# Tuning a nanobody against a cystatin domain protein

The target was a cystatin domain-containing protein from the nematode Parastrongyloides trichosuri. The site lay where an acidic helix meets neighbouring strands and loops bearing hydrophobic side chains. All structures and binding outcomes described here came from computation, and none was measured.

Target sequence: MVTIDSTDNIMGGWSNMTDSDEINLLAQKITEKYISQYNKNVTLSKVLEAKQQVVAGMNYKLTLLTVDSPCDTNNQCSKKITANVFSQPWTNTEDITILNVSNTIN

Starting nanobody sequence: QVQLQESGGGLVQAGGSLRLSCAASGNTLSKYVNGWYRQAPGKEREFVAAILPGGIRAYADSVKGRFTISRDNAKNTVYLQMNSLKPEDTAVYYCASGNGTYWGQGTQVTVSS

A model of the two together, with the target as the first chain:
Amino acid sequence: MVTIDSTDNIMGGWSNMTDSDEINLLAQKITEKYISQYNKNVTLSKVLEAKQQVVAGMNYKLTLLTVDSPCDTNNQCSKKITANVFSQPWTNTEDITILNVSNTIN
Amino acid sequence: QVQLQESGGGLVQAGGSLRLSCAASGNTLSKYVNGWYRQAPGKEREFVAAILPGGIRAYADSVKGRFTISRDNAKNTVYLQMNSLKPEDTAVYYCASGNGTYWGQGTQVTVSS
Repeated sequence: MVTIDSTDNIMGGWSNMTDSDEINLLAQKITEKYISQYNKNVTLSKVLEAKQQVVAGMNYKLTLLTVDSPCDTNNQCSKKITANVFSQPWTNTEDITILNVSNTIN
Repeated sequence: QVQLQESGGGLVQAGGSLRLSCAASGNTLSKYVNGWYRQAPGKEREFVAAILPGGIRAYADSVKGRFTISRDNAKNTVYLQMNSLKPEDTAVYYCASGNGTYWGQGTQVTVSS
């Protein structure tokens, strides 16, 4: 069993994610959760921010840009979605929580 | 491109030991959750062990006390030391990095009675 007493900065700190394949996998999972939870039809457009935090597991916090499908000719098709993913493989846990949904303006 | 290459599988008698290795190229393993999973014929893939950034380790109940996950950052390699092996440990063992983003090809472990 590994002692973690000397890792306080790692356990509480947020750091930017840098691996695009990992980020995109999480982003797609969040988008699918949003679609199913809110009964919406959107596509993932872009990841605006992705951070991770070591806890008793991993927290991932992503901000996504999505586009409604269908999108009419108005300019209000884009949304920002902020979500948390808590991952704990030893309990087979992957909890996705949608934290905020806002329209992009202008 | 991230690639994970497993080695160290084989045939071993019950009570014996094996050490699996997972060498990574294209990423820095210490920045990811790294894990071992296994799949026996006709069964779903199951979690075996994980090592988190910062060195926190977690194990499935079925392997606690017998298996040890470790990481050598200089070699960018994750290990699974398997002691006191049982026939029920027979499976294909997979190395994974990230949230299932990268997977190895799997290595067969067969434990004979």

Residues are numbered sequentially along each chain, without an antibody numbering scheme. In the starting model, the nanobody's Y32 in CDR1 and T101 and Y102 in CDR3 faced the target's acidic patch of D19, D21 and E22. Its V33, L52 and P53 met a hydrophobic surface formed by target V54, G57, M58 and W90, while framework residue F47 lay against target P89 and W90.

Each round mutated the nanobody and compared the result with the reference, meaning the best design up to that point. Ranking higher meant better predicted binding.

## Round 1: P53R and G54P

The CDR2 mutations P53R and G54P together ranked lower than the starting design. P53 had rested against target V54 and M58, and G54 had grazed target I10. The variant could not be placed with confidence, so its contacts were unknown. Moving the proline and removing a flexible glycine may have distorted the loop.

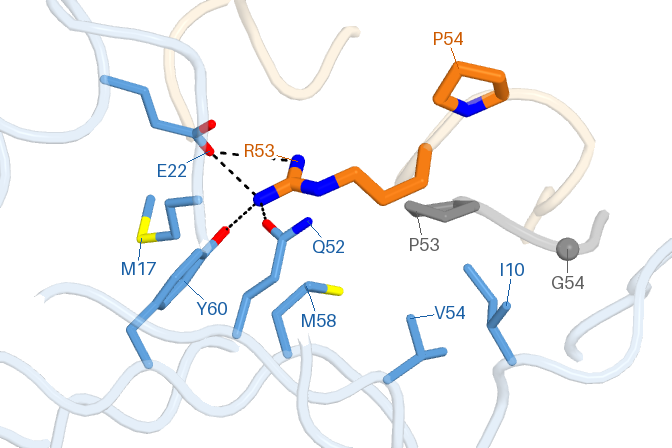
P53R and G54P near target I10, V54 and M58, with old side chains in gray, new ones in orange and target residues in blue. In every panel, a dashed line is a polar contact in that particular model; only those that persist from model to model count as bonds in the text.

## Round 2: T101I and Y102Q

With T101I and Y102Q in CDR3, the design ranked lower. T101 had touched target D21 and E22, while Y102 had lain against target D19 and D21 and hydrogen-bonded to both. No reliable pose emerged. Isoleucine offers carboxylates no polar partner and glutamine lacks tyrosine's broad ring, so either change could have been responsible.

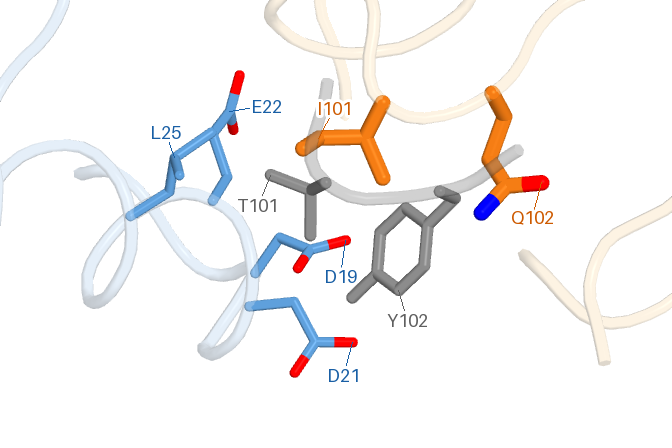
T101I and Y102Q beside target D19, D21 and E22.

## Round 3: P53W and I56Y

Introducing P53W and I56Y into CDR2 gave a lower rank. The original residues had made compact nonpolar contacts, P53 with target V54 and M58 and I56 with target M11. Two large rings may have crowded this surface, although the variant's position was too uncertain to show it.

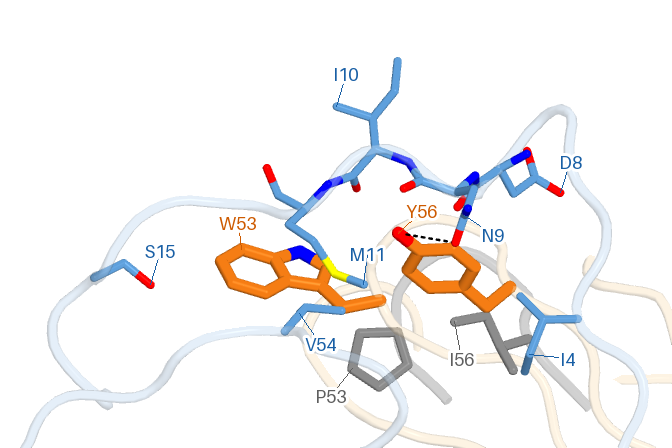
P53W and I56Y near target I10, M11 and V54.

## Round 4: L52F

The single CDR2 mutation L52F ranked lower. Leucine had fitted against target G57 and W90, and with phenylalanine the model found no dependable arrangement. Both side chains are hydrophobic, which suggested a problem of size or shape in this setting.

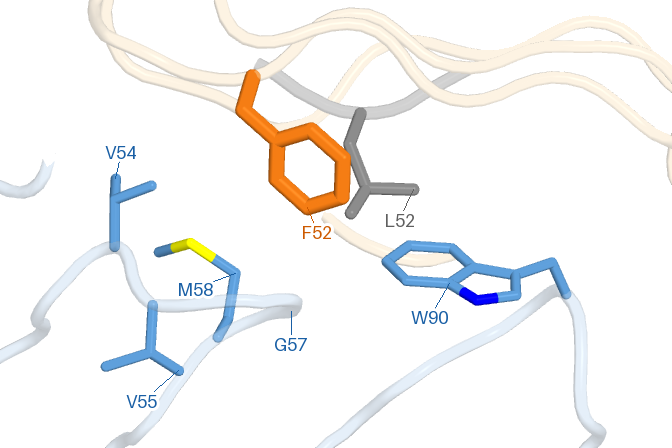
L52F beside target G57, M58 and W90.

## Round 5: K31L

K31L, in CDR1, ranked higher and became the reference. Position 31 hydrogen-bonded to target Q52 through its backbone, so that bond survived the exchange. Farther away, the nanobody's N99 gained a backbone hydrogen bond to target E22 and a hydrogen bond to target E94. Leucine itself made no new contact, leaving the benefit without a direct explanation.

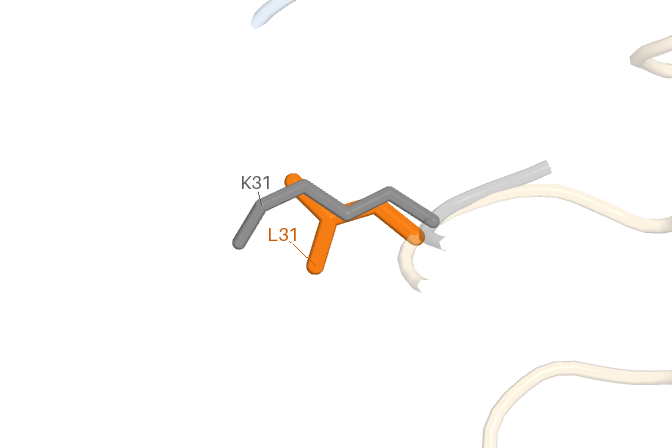
K31L, with no target residue near enough to be drawn.

## Round 6: Y32D and Y102D

Combining Y32D in CDR1 with Y102D in CDR3 produced a design that ranked far lower. Both tyrosines had hydrogen-bonded to target D19, with Y32 also touching target E22 and Y102 bonding to target D21. The variant had no trustworthy pose. A likely reason was that the aspartates removed aromatic surface and brought negative charge to an already acidic patch.

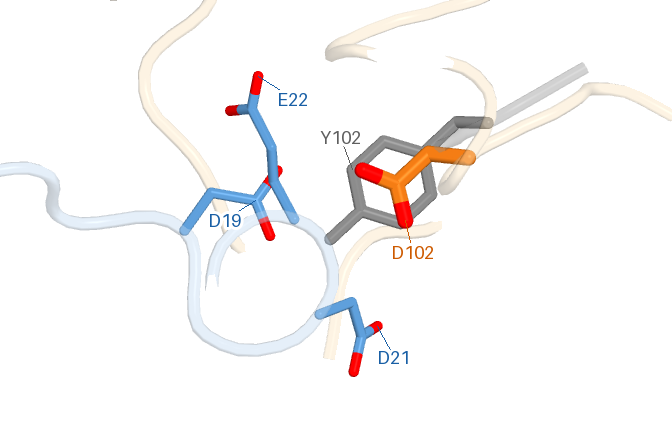
Y102D beside target D19, D21 and E22.

## Round 7: Y32L

Y32L ranked higher and joined K31L in the reference. Leucine gave up the tyrosine's hydrogen bond to target D19 and only brushed target D19 and E22. Elsewhere, the nanobody's L52 gained contact with target M58, and its N99 exchanged the bonds acquired in round 5 for hydrogen bonds to target E22 and Y60. The smaller, uncharged residue may have let neighbouring loops settle better. The bond from position 32 was evidently dispensable.

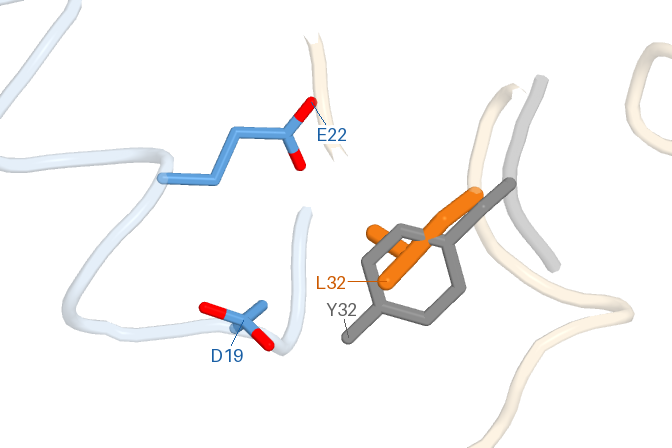
Y32L beside target D19 and E22.

## Round 8: L52F and G100P

When L52F was paired with G100P in CDR3, the design ranked lower. F52 kept leucine's contacts with target G57, M58 and W90 and added target V54, but the neighbouring P53 lost target M58. The nanobody's N99 also reverted to its round 5 bonds with target E22 and E94, losing target Y60. Neither glycine nor proline at position 100 touched the target steadily, so any effect there was probably indirect.

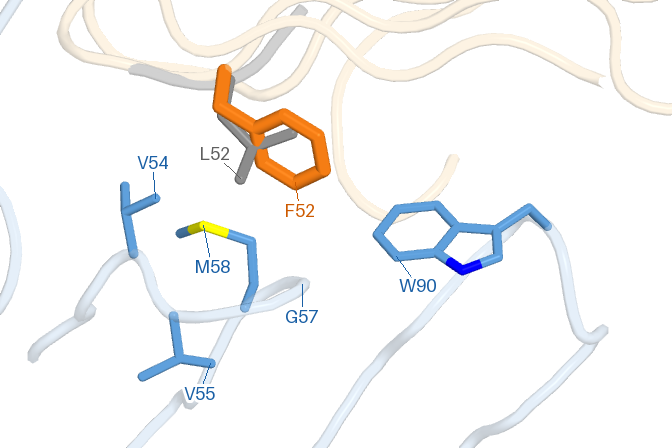
L52F among target V54, G57, M58 and W90.

## Round 9: L31I and L52G

L31I and L52G together ranked far lower. Position 31 had contributed a backbone bond to target Q52, whereas L52 had covered target G57, M58 and W90. No convincing pose remained. Stripping away that hydrophobic side chain was a plausible cause, though the accompanying isoleucine could not be cleared.

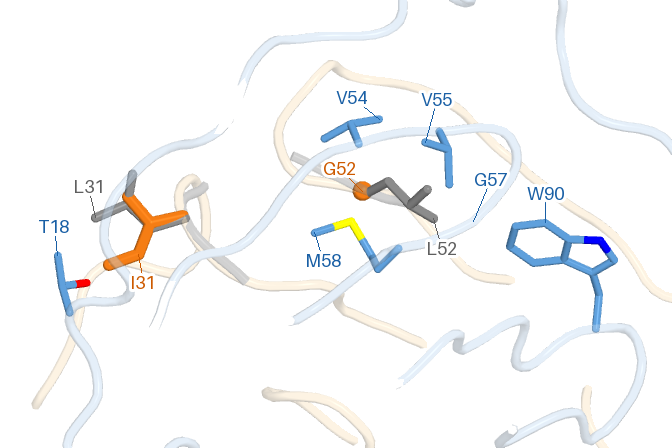
L31I and L52G overlaid on the earlier design's pose, near target T18, G57, M58 and W90.

## Round 10: L52F

Tested alone on the reference carrying L31 and L32, L52F ranked far lower. The ring again reached target V54 in addition to G57, M58 and W90. However, the nanobody's P53 lost target M58, and its N99 lost hydrogen bonds to target E22 and Y60. In this pose, the extra bulk appeared to win local contact at its neighbours' expense.

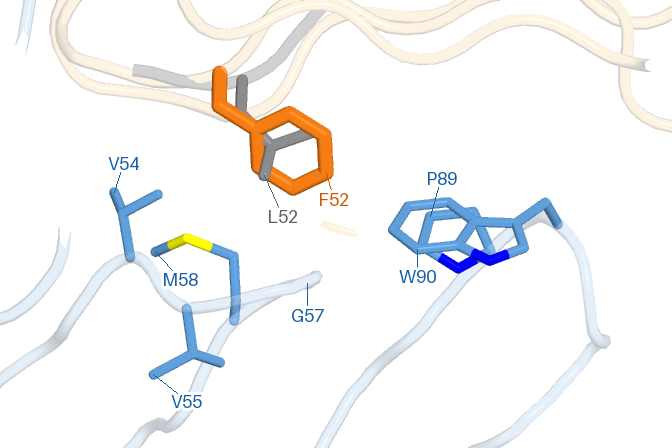
L52F against target V54, G57, M58 and W90.

## Round 11: R57T

R57T in CDR2 ranked about level with the reference and was not kept. Arginine had only skimmed target T3, and threonine made no lasting contact. This side chain seemed to contribute little in that arrangement.

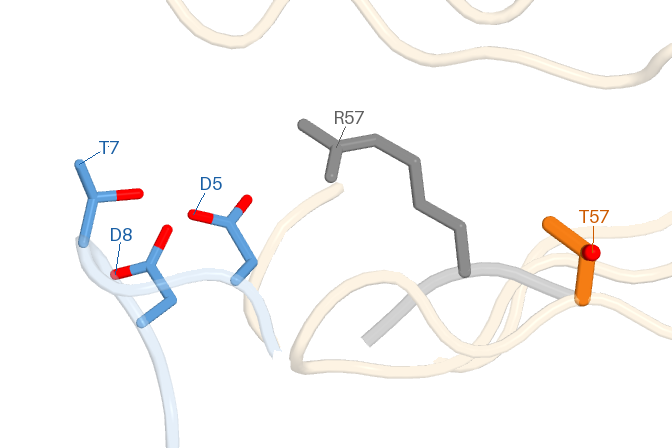
R57T near target D5, T7 and D8.

## Round 12: G98N

The CDR3 mutation G98N ranked far lower. Glycine had made only a glancing contact with target E22, yet its replacement left the binding pose unresolved. The existing arrangement may have had little room for a side chain there, and neutral asparagine apparently offered nothing to compensate.

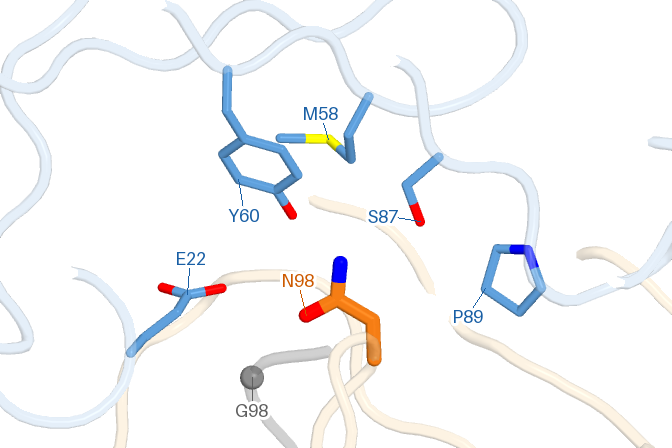
G98N overlaid on the earlier design's pose, near target E22, M58 and Y60.

## Round 13: L52F and G98D

Made together, L52F and G98D ranked higher, and both entered the reference. The nanobody shifted on the target. D98 formed a salt bridge with target K29 on the helix, although it also came close to the like charge of target E94. F52 retained target G57 and M58 but exchanged W90 for P89.

The nanobody's L31 lost its bond to target Q52 and now lay against target D21 and E22. Its V33 moved from target M58 to P89, and its P53 also left M58.

Since L52F alone had ranked far lower on the same reference, adding G98D made the difference. The salt bridge, which asparagine could not supply, plausibly favored a pose with room for the ring. G98D was never tested alone, so the contribution of F52 remained uncertain.

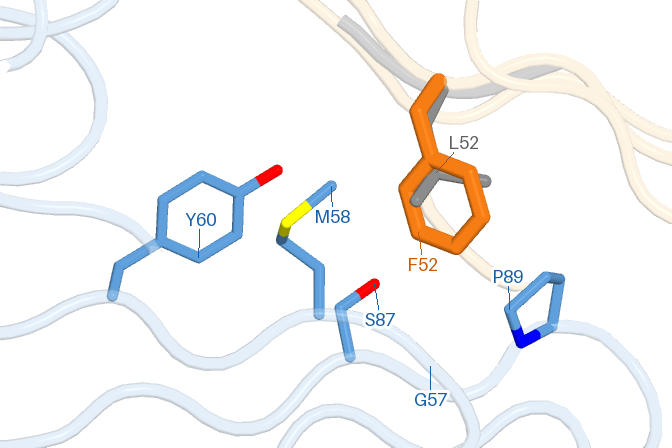
L52F near target G57, M58 and P89, with the old binder overlaid on the new pose.

## Round 14: A58N

With A58N in CDR2, the design ranked far lower. Alanine had nestled against target I4 and W90, whereas asparagine kept only W90. The damage spread along the target's N-terminal segment: the nanobody's Y59 lost its backbone pairing with target T3, and framework residues D61 and K64 lost target M1 and T3, respectively. A larger, polar group in this hydrophobic space probably pushed the two backbones apart.

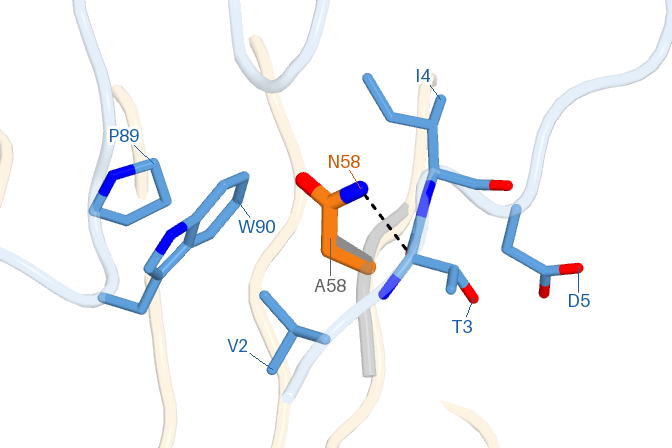
A58N near target T3, I4 and W90.

## Round 15: L31D and F52M

The pair L31D and F52M ranked far lower. L31 had lain against target D21 and E22, and F52 against target G57, M58 and P89. The variant could not be positioned reliably. Aspartate would be expected to repel the acidic helix, while flexible methionine may have replaced the flat ring poorly. Their effects could not be separated.

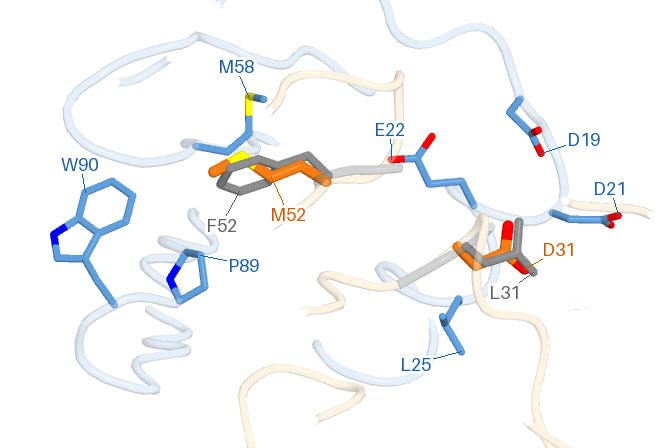
L31D and F52M overlaid on the earlier design's pose, near target D21, E22, M58 and P89.

## Round 16: N99L

Changing CDR3 by N99L gave a lower rank. Asparagine had hydrogen-bonded to target S87, bonded through its backbone to target N92, and touched target N92 and T93. Leucine instead made contact with target S87, P89 and E94 without either bond. This largely polar strand surface seemed to prefer a side chain capable of hydrogen bonding.

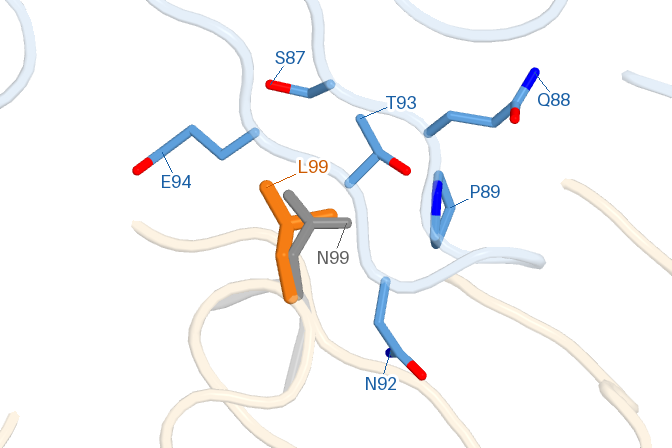
N99L among target S87, P89, N92 and E94.

## Round 17: P53R and R57H

P53R combined with R57H ranked lower. R53 kept proline's contact with target E22 and added salt bridges to target D19 and D21, while H57 preserved the backbone pairing with target D5. The nanobody's L32 gained target E22 and L26, and its I56 gained target S6, but its L31 lost target D21 and E22.

Exposed salt bridges compete with water, and these may not have repaid the loss of the L31 contacts, proline's rigidity or the arginine at position 57.

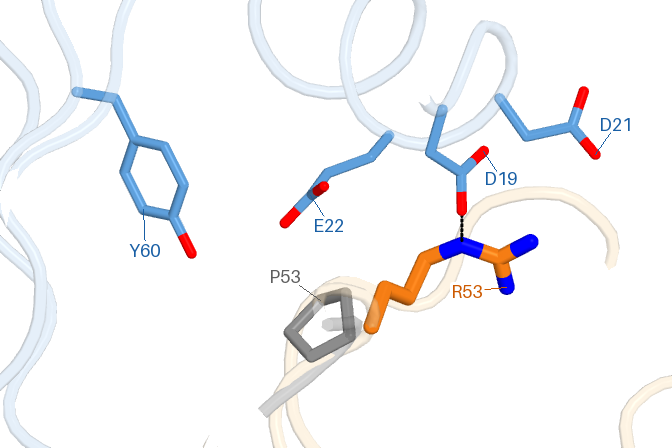
P53R beside target D19, D21 and E22.

## Round 18: L32Y and N99H

L32Y and N99H together ranked higher and were both adopted. The restored tyrosine touched target L25, as leucine had done in the shifted pose. H99 kept the hydrogen bond to target S87 and spread across target S87, N92, T93 and E94. The backbone bond to target N92 now came from the nanobody's G100, and its F52 gained contact with target S87.

Histidine combines hydrogen bonding with a flat ring, which may have suited this surface, but neither mutation was tested alone on this reference.

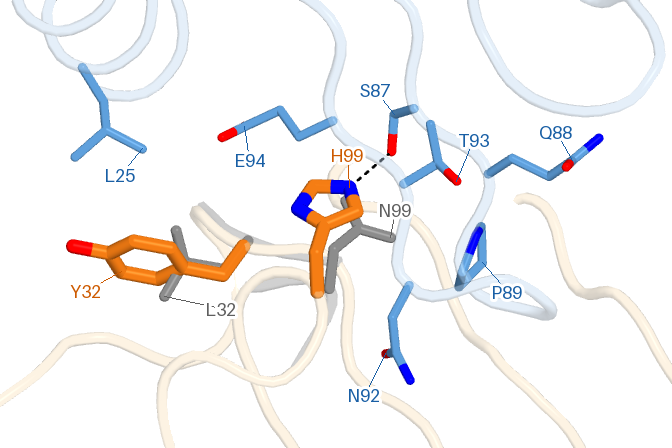
L32Y and N99H near target L25, S87, N92, T93 and E94.

## Round 19: Y32F

Y32F left the rank essentially unchanged, so tyrosine stayed. Both rings rested on target L25, suggesting that the hydroxyl added little to this hydrophobic contact.

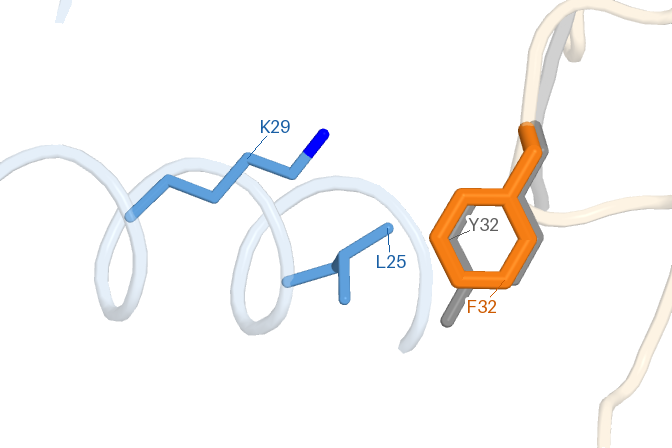
Y32F beside target L25 and K29.

## The final design

The best design was the one from round 18. It carried K31L, L52F, G98D and N99H, with position 32 back at tyrosine. It ranked far higher than the start, and its interface was predicted with confidence.

Final nanobody sequence: QVQLQESGGGLVQAGGSLRLSCAASGNTLSLYVNGWYRQAPGKEREFVAAIFPGGIRAYADSVKGRFTISRDNAKNTVYLQMNSLKPEDTAVYYCASDHGTYWGQGTQVTVSS

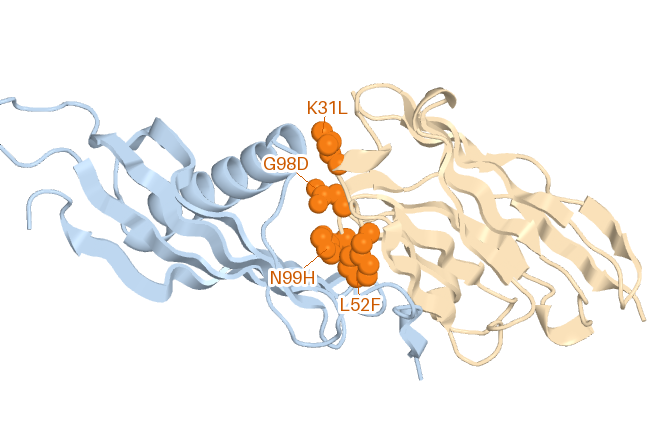
The final complex, with the target in pale blue, the nanobody in pale orange and side chains differing from the start as orange spheres.

## What this target wants from a binder

The predictions favored hydrophobic cover around target P89 and W90, supplied by the nanobody's V33, F47, A50, F52 and A58. Phenylalanine at position 52 was favored only alongside D98, which paired with target K29. Position 99 suited a hydrogen-bonding side chain facing target S87, with histidine in the best design, while the nanobody's Y37 and G100 bonded to target N92.

Along the target helix, the models favored leucine at nanobody position 31 and accepted either tyrosine or phenylalanine at 32. At the target's N-terminal segment, the nanobody's R57, Y59 and D61 paired their backbones with target D5, T3 and M1, an arrangement that appeared to need a small residue at position 58.

The predictions disfavored asparagine at nanobody positions 58 and 98, leucine at 99, and variants that stripped the side chain from 52, replaced P53 or placed aspartate against the acidic patch. Added contacts did not ensure a higher rank, and a side chain's value depended on the pose that the rest of the binder supported.